Q: The target is a bacterial GAF domain-containing protein: MPKNSSSDMTDPLDSQIATLCGRVEALVPGCRAGVCIASADHTKLERSVFPNLPPTFQQAIKELPMGPPYIGCCTAAMQGNQIITVHDLEKESRFSDLFIATCLSHGIRSLRSRPVYGRAEAAIGTFVMGYGEPSDDQRFDLPYIDFAADAVGAMLQRELDRTRGPLSSH

The starting binder is a nanobody, numbered sequentially along its chain: QVQLVESGGGLVQAEGSLRLSCLVSGDVSSEYPMGWYRQAPGKQREFVARILFFDKLNYADSVRGRFTISKDNSKKTLYLQMGSLQPEDTAVYYCRLSTPRDYWGQGTQVTVSS

The predicted pose of the binder on its target:
């Protein structure tokens, strides 16, 4: 049985993201929040932190490809530079069945994926909120959630600066 | 090279039963979700039933209570037991394997006569 390696609470970045997601979840009953991070070459999802979803969820989305033939909500949001909202995953047809089945298997029935940015134009990840039932835009249109997404972008950019230095950021 | 081959379709009278099979060949993990979809002439392909991760079952409302999805991993086969069939169930039925690269079978025709 493969080990759970989707998130590491001893990793400072993962811990910061998990703390932020936990605060969002405390403010928004029924919400599960998390972050997906693209690989540096934008070919796959490299890393995810969903502090209140089981490790099997994070294992299932680890290293999924960023583009066709696979189409996931997070990967589409990053590549299209657009917020993507799914009001009911059971009725959704835009995305690969693997994405839909992964969410449904883990109790997620609706979600919003918002691309997050550092200094570059290309999204470096997504901030994700999900619920266990179908939801309308009102469940997702929360001003403090926009602020949380911006904070994630800043966290990700700081980590890039730390590991690569300011000159390598572009 | 993953292949899905459906079988078990045919002509059946209303209120009858039919069992569809989908044989998976090729080197692929049995843990990926699998399901059945159908397409009637002139209509969009629609979801029928699927087995999600952890063997959770998911059915379209139109078939809940009448159809049963199951799998036998040792035989690499997905099944759809269809009962209480109605003319509205007439369609080509497709098997689907939900990996990052989606795989579909060729389909098997089910025709329900009144």
């Amino acid at each position: 049985m493969p080990k759970n390696s989707s998130s590491d609470m001893t990793d400072p970045l993962d811990s910061q993201i998990a703390t932020l997601c936990g605060r969002v979840e405390a403010l928004v009953p029924g919400c599960r929040a998390g972050v997906c991070i693209a690989s540096a070459d934008h070919t796959k999802l490299e890393r995810s932190v969903f502090p209140n979803l089981p490790p099997t969820f994070q294992q299932a989305i680890k290293e999924l490809p960023m583009g066709p033939p696979y189409i996931g909500c997070c990967t589409a949001a990053m590549q299209g530079n657009q917020i993507i909202t799914v009001h009911d995953l059971e009725k959704e047809s835009r995305f690969s069945d693997l994405f839909i089945a992964t969410c449904l298997s883990h109790g997620i029935r609706s979600l919003r994926s918002r691309p997050v940015y550092g200094r570059a134009e290309a999204a470096i990840g997504t901030f994700v909120m999900g619920y266990g039932e179908p939801s309308d835009d009102q469940r997702f249109d929360l001003p403090y959630i926009d602020f949380a997404a911006d904070a994630v972008g800043a966290m990700l950019q700081r980590e890039l600066d730390r590991t690569r230095g300011p000159l390598s950021s572009h | 090279q993953v292949q899905l081959v459906e079988s078990g379709g045919g002509l059946v009278q209303a209120e009858g039963s039919l069992r569809l099979s989908c044989l998976v060949s090729g080197d692929v993990s049995s843990e990926y979700p699998m399901g059945w979809y159908r397409q009637a002439p002139g209509k969009q392909r629609e979801f029928v039933a699927r087995i999600l991760f952890f063997d959770k079952l998911n059915y379209a409302d139109s078939v809940r209570g009448r159809f049963t999805i199951s799998k036998d991993n040792s035989k690499k086969t997905l099944y759809l037991q269809m009962g209480s069939l109605q003319p509205e169930d007439t369609a080509v039925y497709y098997c689907r394997l939900s990996t990052p690269r989606d795989y579909w079978g060729q389909g098997t025709q089910v025709t329900v006569s009144s």

A: The structures here are predicted, and every binding outcome is computed from them rather than measured.

Q: Is predicted binding to the target worse or better with the binder swap R96G?

A: Much worse. In the parent sequence, R96 in CDR3 lies against target D97 and forms a salt bridge with it. Glycine has neither the charge nor the reach to do that, which probably explains why the variant has no reliable bound position.

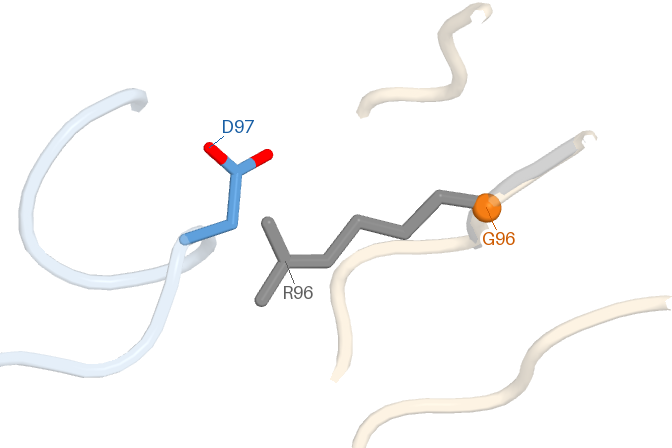
R96G is overlaid on the parent pose by target D97, with the old residue gray, the new one orange and the target blue. In every panel, a dashed line is a polar contact in that particular model; a bond that most other predictions lack is treated as absent in the text.

Q: Is L52D predicted to be deleterious to binding?

A: Yes, severely. Binder L52 in CDR2 rests on a helical patch formed by target A101, L104 and S105. The variant cannot be placed with confidence, plausibly because burying a charge against this largely nonpolar surface is costly.

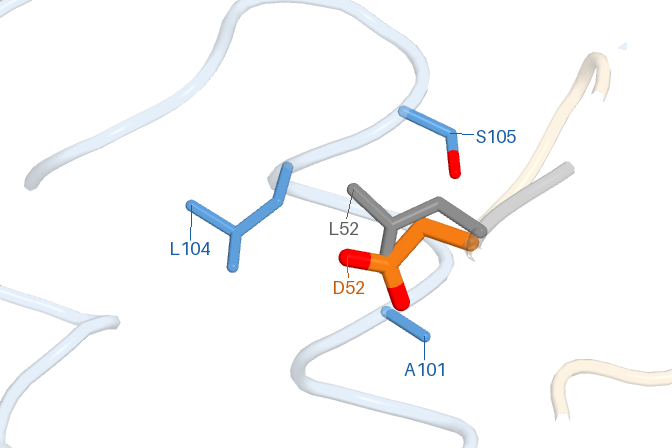
L52D is overlaid on the parent pose beside target A101, L104 and S105.

Q: What does F53W do to predicted affinity?

A: It reduces it. Binder F53 in CDR2 touches target L98, A101, T102 and S105, and its backbone hydrogen-bonds to S105. Tryptophan is also aromatic but may be too large here, and the binding position becomes uncertain.

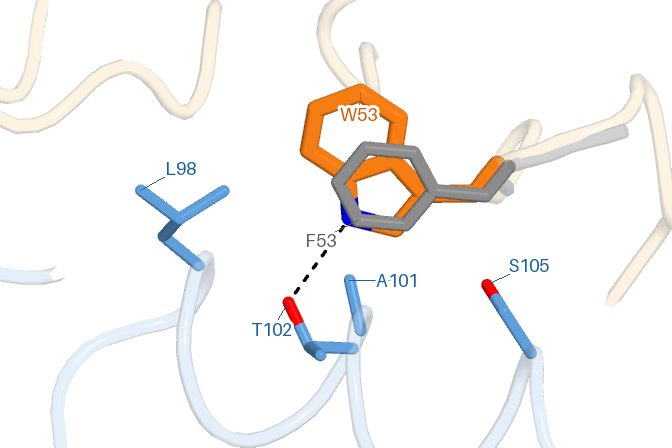
F53W is shown with target L98, A101, T102 and S105.

Q: How would you characterise the impact of L52H with R96N on the bound state?

A: The modelled complex is greatly destabilised, with no dependable pose. The binder gives up both the leucine on the target helix and the arginine paired with target D97. Either loss could matter, and this step cannot separate them.

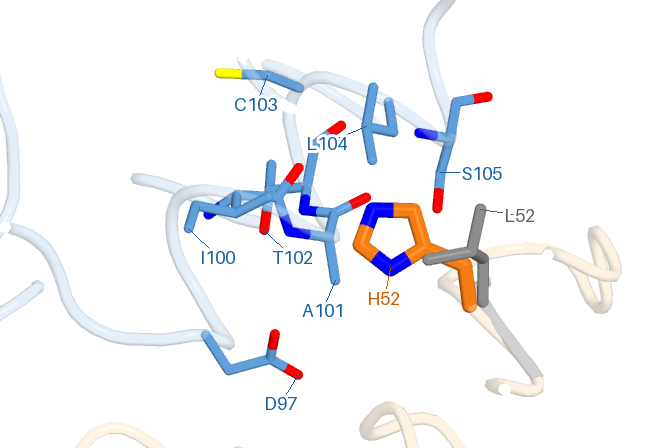
L52H is overlaid on the parent pose near target A101, L104 and S105.

Q: Is binding expected to be worse or better with S98K?

A: Far worse. Binder S98 in CDR3 hydrogen-bonds to target D97 and fits against D97 and L98. Lysine might seem a natural partner for aspartate, but no convincing complex emerges, suggesting that its long chain does not fit where serine does.

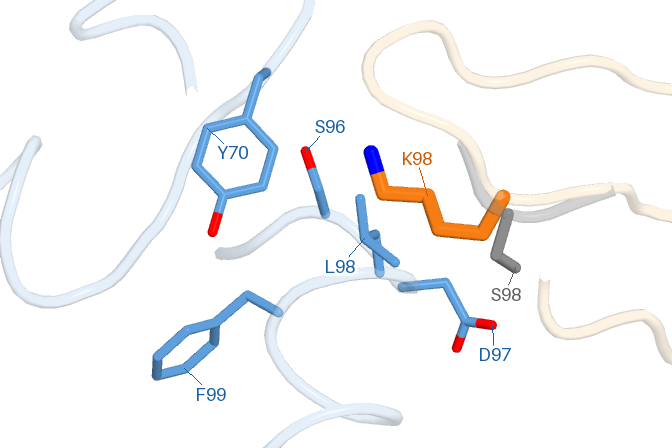
S98K is overlaid on the parent pose near target D97 and L98.

Q: Are P33F and P100I together deleterious?

A: Yes, predicted binding falls sharply. Binder P33 in CDR1 touches target A101, while P100 in CDR3 touches target P65 and L98. The variant has no settled pose. Replacing prolines may reshape the loops, or the added bulk may crowd the interface, but neither swap can be singled out.

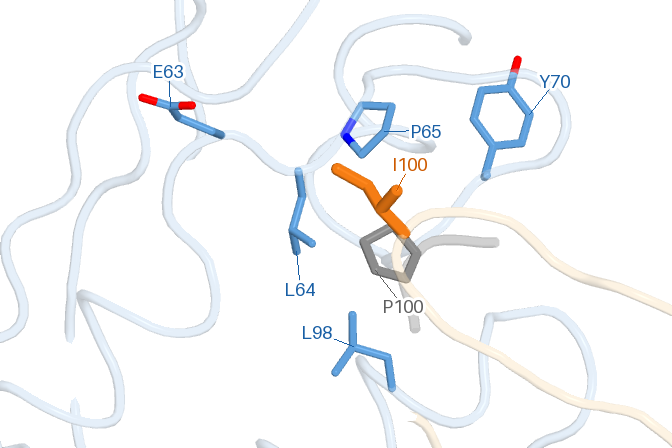
P100I is shown with target residues including P65 and L98.

Q: What does R101G do to affinity?

A: It lowers predicted affinity and leaves the pose uncertain. Binder R101 in CDR3 has no consistent contact with the target to begin with, so the contacts do not explain this result.

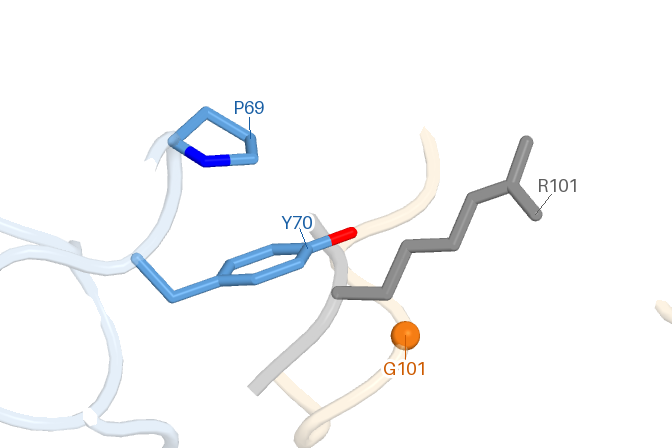
R101G is shown with target P69 and Y70.

Q: How do L52Y and R96L together affect the bound state?

A: It is strongly destabilised in the prediction. Tyrosine enlarges the binder side chain facing target A101, L104 and S105, while leucine at 96 cannot form the salt bridge to target D97. With no trustworthy pose and both swaps made at once, the cause stays open.

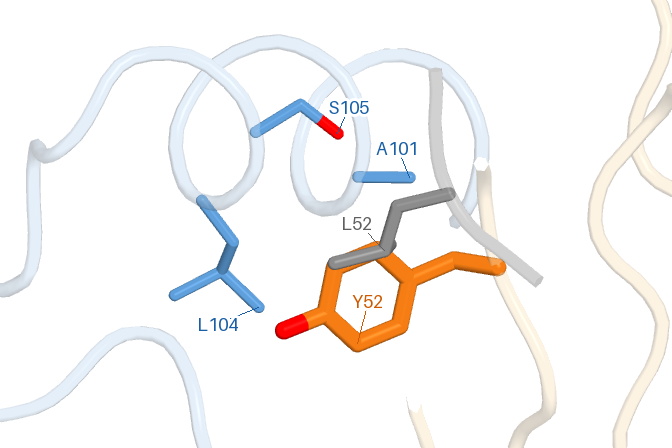
L52Y is shown with target A101, L104 and S105.

Q: Is predicted binding worse or better with S98Y and P100E?

A: Much worse, with no clear placement on the target. Both original CDR3 residues touch target L98. A bulky ring replacing serine could crowd that spot, and glutamate could be unwelcome beside target L98 and the acidic D97.

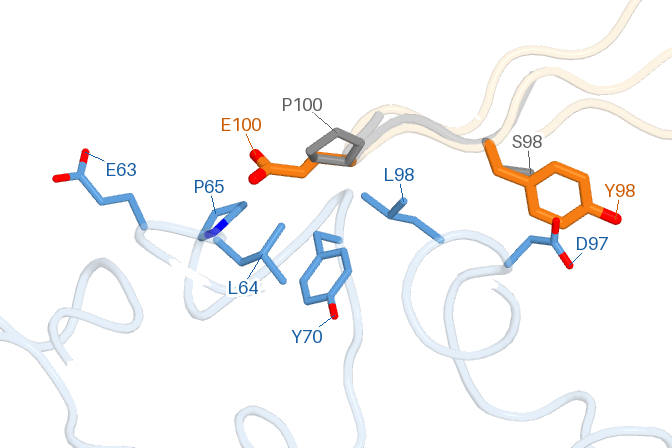
S98Y and P100E are overlaid on the parent pose near target P65, D97 and L98.

Q: Is F53Y deleterious in the model?

A: Yes, markedly. The swap adds only a hydroxyl to the binder ring lying on target L98, A101, T102 and S105, yet the pose becomes unreliable. Together with F53W, this suggests a site with little tolerance for extra size or polarity.

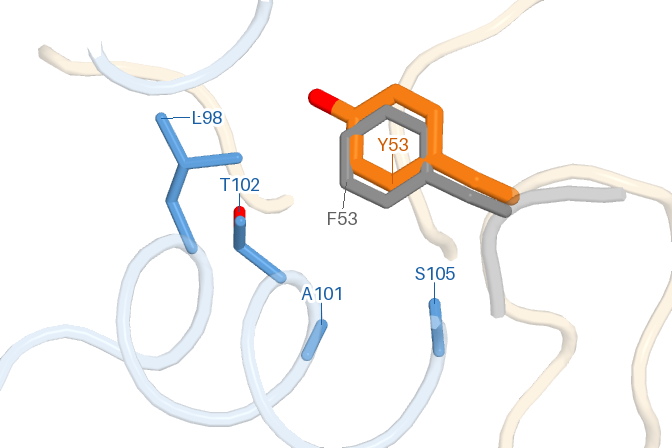
F53Y is overlaid on the parent pose beside target L98, A101, T102 and S105.

Q: What do K56H and D102R do to predicted affinity?

A: They reduce it greatly, leaving no credible pose. Binder K56 in CDR2 hydrogen-bonds to the backbone of target S105, and binder D102 in CDR3 only grazes target D97. The shorter histidine, the charge reversal or both may be responsible.

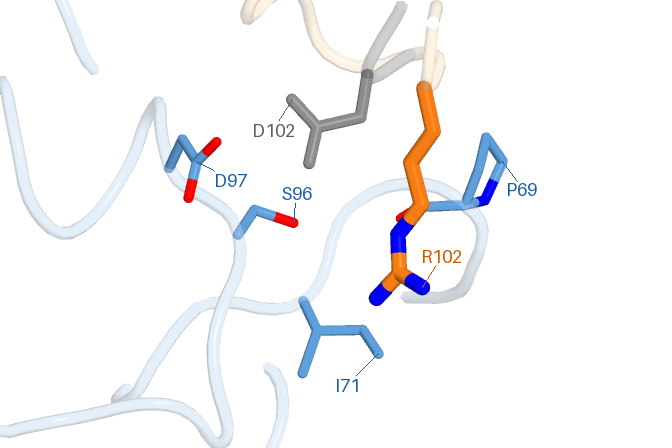
D102R is shown with target P69, I71, S96 and D97.

Q: How would you characterise the impact of R96S?

A: The predicted bound state is greatly destabilised and poorly defined. Serine is polar, but short and uncharged, so it cannot reproduce the salt bridge to target D97. As with R96G, the result points to a need for arginine's reach and charge.

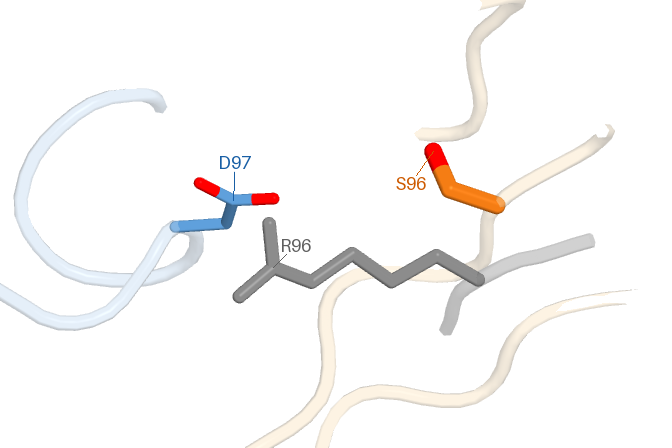
R96S is shown with target D97.

Q: Is modelled binding worse or better with L52N?

A: Worse, so the parent sequence is still the starting one. Leucine's fit against target A101, L104 and S105 gives way to an uncertain pose. Neutral asparagine costs less than aspartate, but both seem too small and polar for this patch.

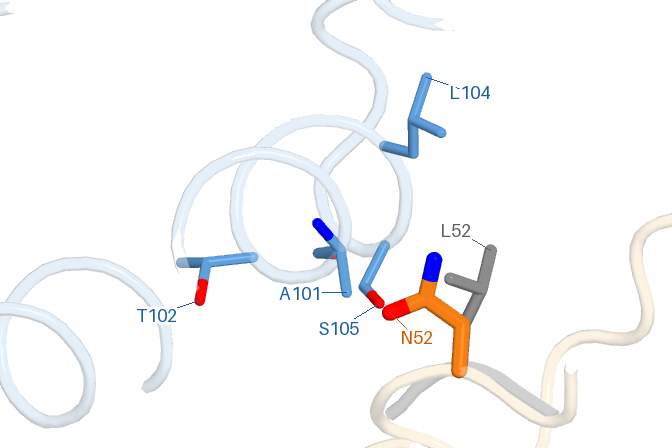
L52N is overlaid on the parent pose near target A101, L104 and S105.

Q: Are L52Y and D55N together deleterious?

A: No, they are predicted to be highly advantageous, and both enter the parent sequence. Binder Y52 lies on target A101 and L104, without leucine's contact with S105. Binder position 55, also in CDR2, has no consistent target contact before or after.

Elsewhere, binder P33 gains packing against target D97 and L98, and framework Y37 against D97, while binder F53 and F54 lose their contacts with target S105. The binder appears to settle toward D97, though neither swap alone can take the credit. Since tyrosine is tolerated here, R96L looks the likelier cause of the earlier loss with L52Y.

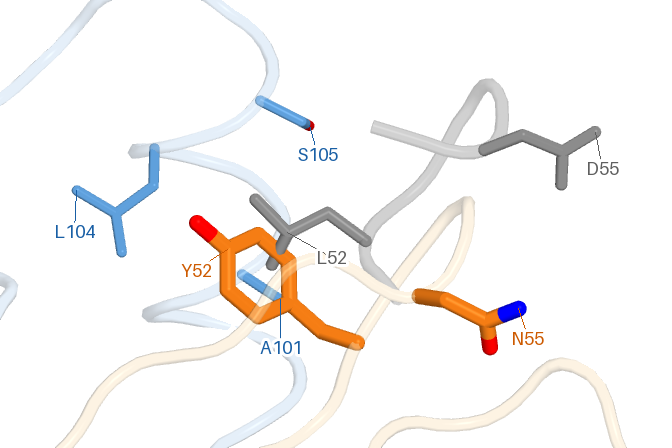
L52Y and D55N are shown with target A101, L104 and S105.

Q: What do R50K and S98G do to affinity?

A: They sharply reduce predicted affinity. In the new parent sequence, R50 in CDR2 forms a salt bridge with target D97, touches I100 and hydrogen-bonds to the E92 backbone. Binder S98 hydrogen-bonds to the backbone of target D97. The variant has no reliable pose. Lysine keeps the charge but lacks arginine's branched hydrogen-bonding group, and glycine removes a hydroxyl, so either could contribute.

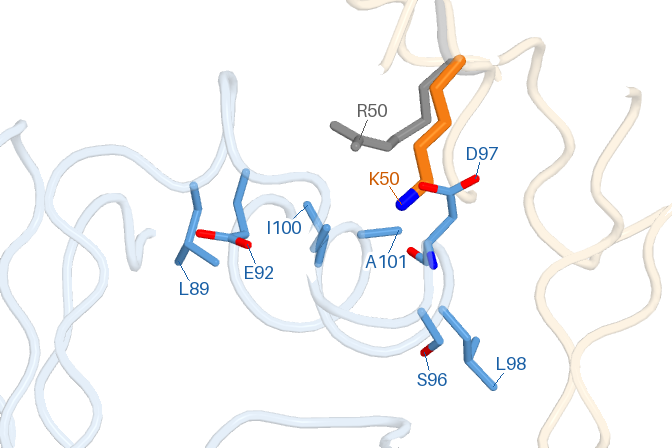
R50K is overlaid on the parent pose near target E92, D97 and I100.

Q: How does D102E affect the bound state?

A: The modelled bound state is stabilised, and the swap joins the parent sequence. Binder D102 only brushes target S96, whereas E102 rests against it and makes a hydrogen bond. The extra methylene probably brings the same acidic group within reach.

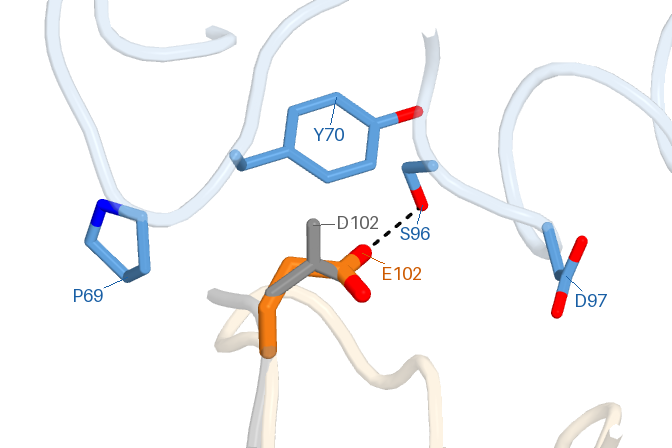
D102E is shown with target P69, Y70, S96 and D97.

Q: Is predicted binding worse or better with E31D?

A: Neither; it is about the same, and the swap is not kept. Neither acid at this CDR1 position holds a steady contact with the target. Binder F47 gains a contact with target K91, without evident benefit.

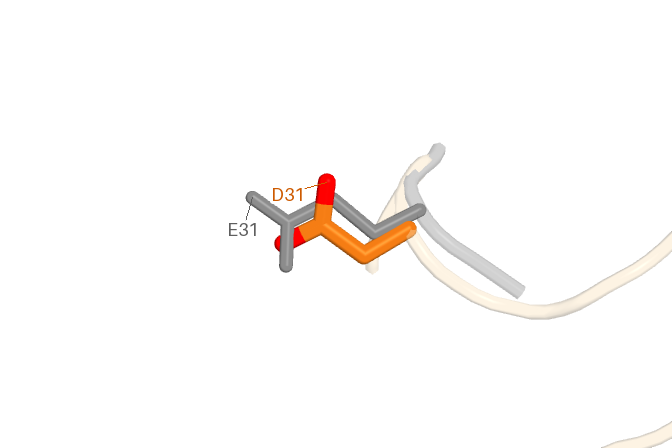
E31D is shown with no target residue close enough to be drawn.

Q: Which design is best overall?

A: The one carrying L52Y, D55N and D102E. It is predicted to bind far better than the start, with moderate confidence in its interface.

Its sequence is: QVQLVESGGGLVQAEGSLRLSCLVSGDVSSEYPMGWYRQAPGKQREFVARIYFFNKLNYADSVRGRFTISKDNSKKTLYLQMGSLQPEDTAVYYCRLSTPREYWGQGTQVTVSS

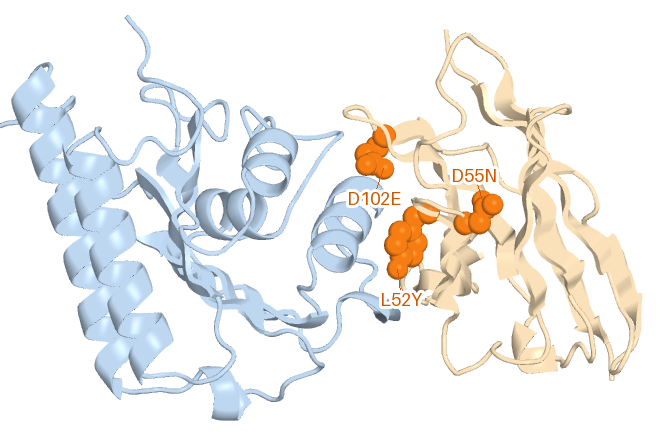
The final complex shows the target in pale blue and the binder in pale orange, with side chains that differ from the start as orange spheres.

Q: What does this target want from a binder?

A: The predictions favor a polar network around target D97, with salt bridges from binder R50 and R96 and hydrogen bonds from Y37 and a small S98. Beside it, they favor nonpolar cover for the helix: binder Y32, P33, F53 and P100 meet target L98, while binder Y52 covers target A101 and L104. At the edges, binder E102 reaches target S96, and binder D61 pairs with target K91.

Single swaps argue against a short, neutral residue at binder position 96, a small polar or acidic one at 52, a larger or more polar ring at 53, lysine at 98 and glycine at 101. Keeping R50 and the prolines at 33 and 100 also looks prudent, though that evidence comes only from paired swaps.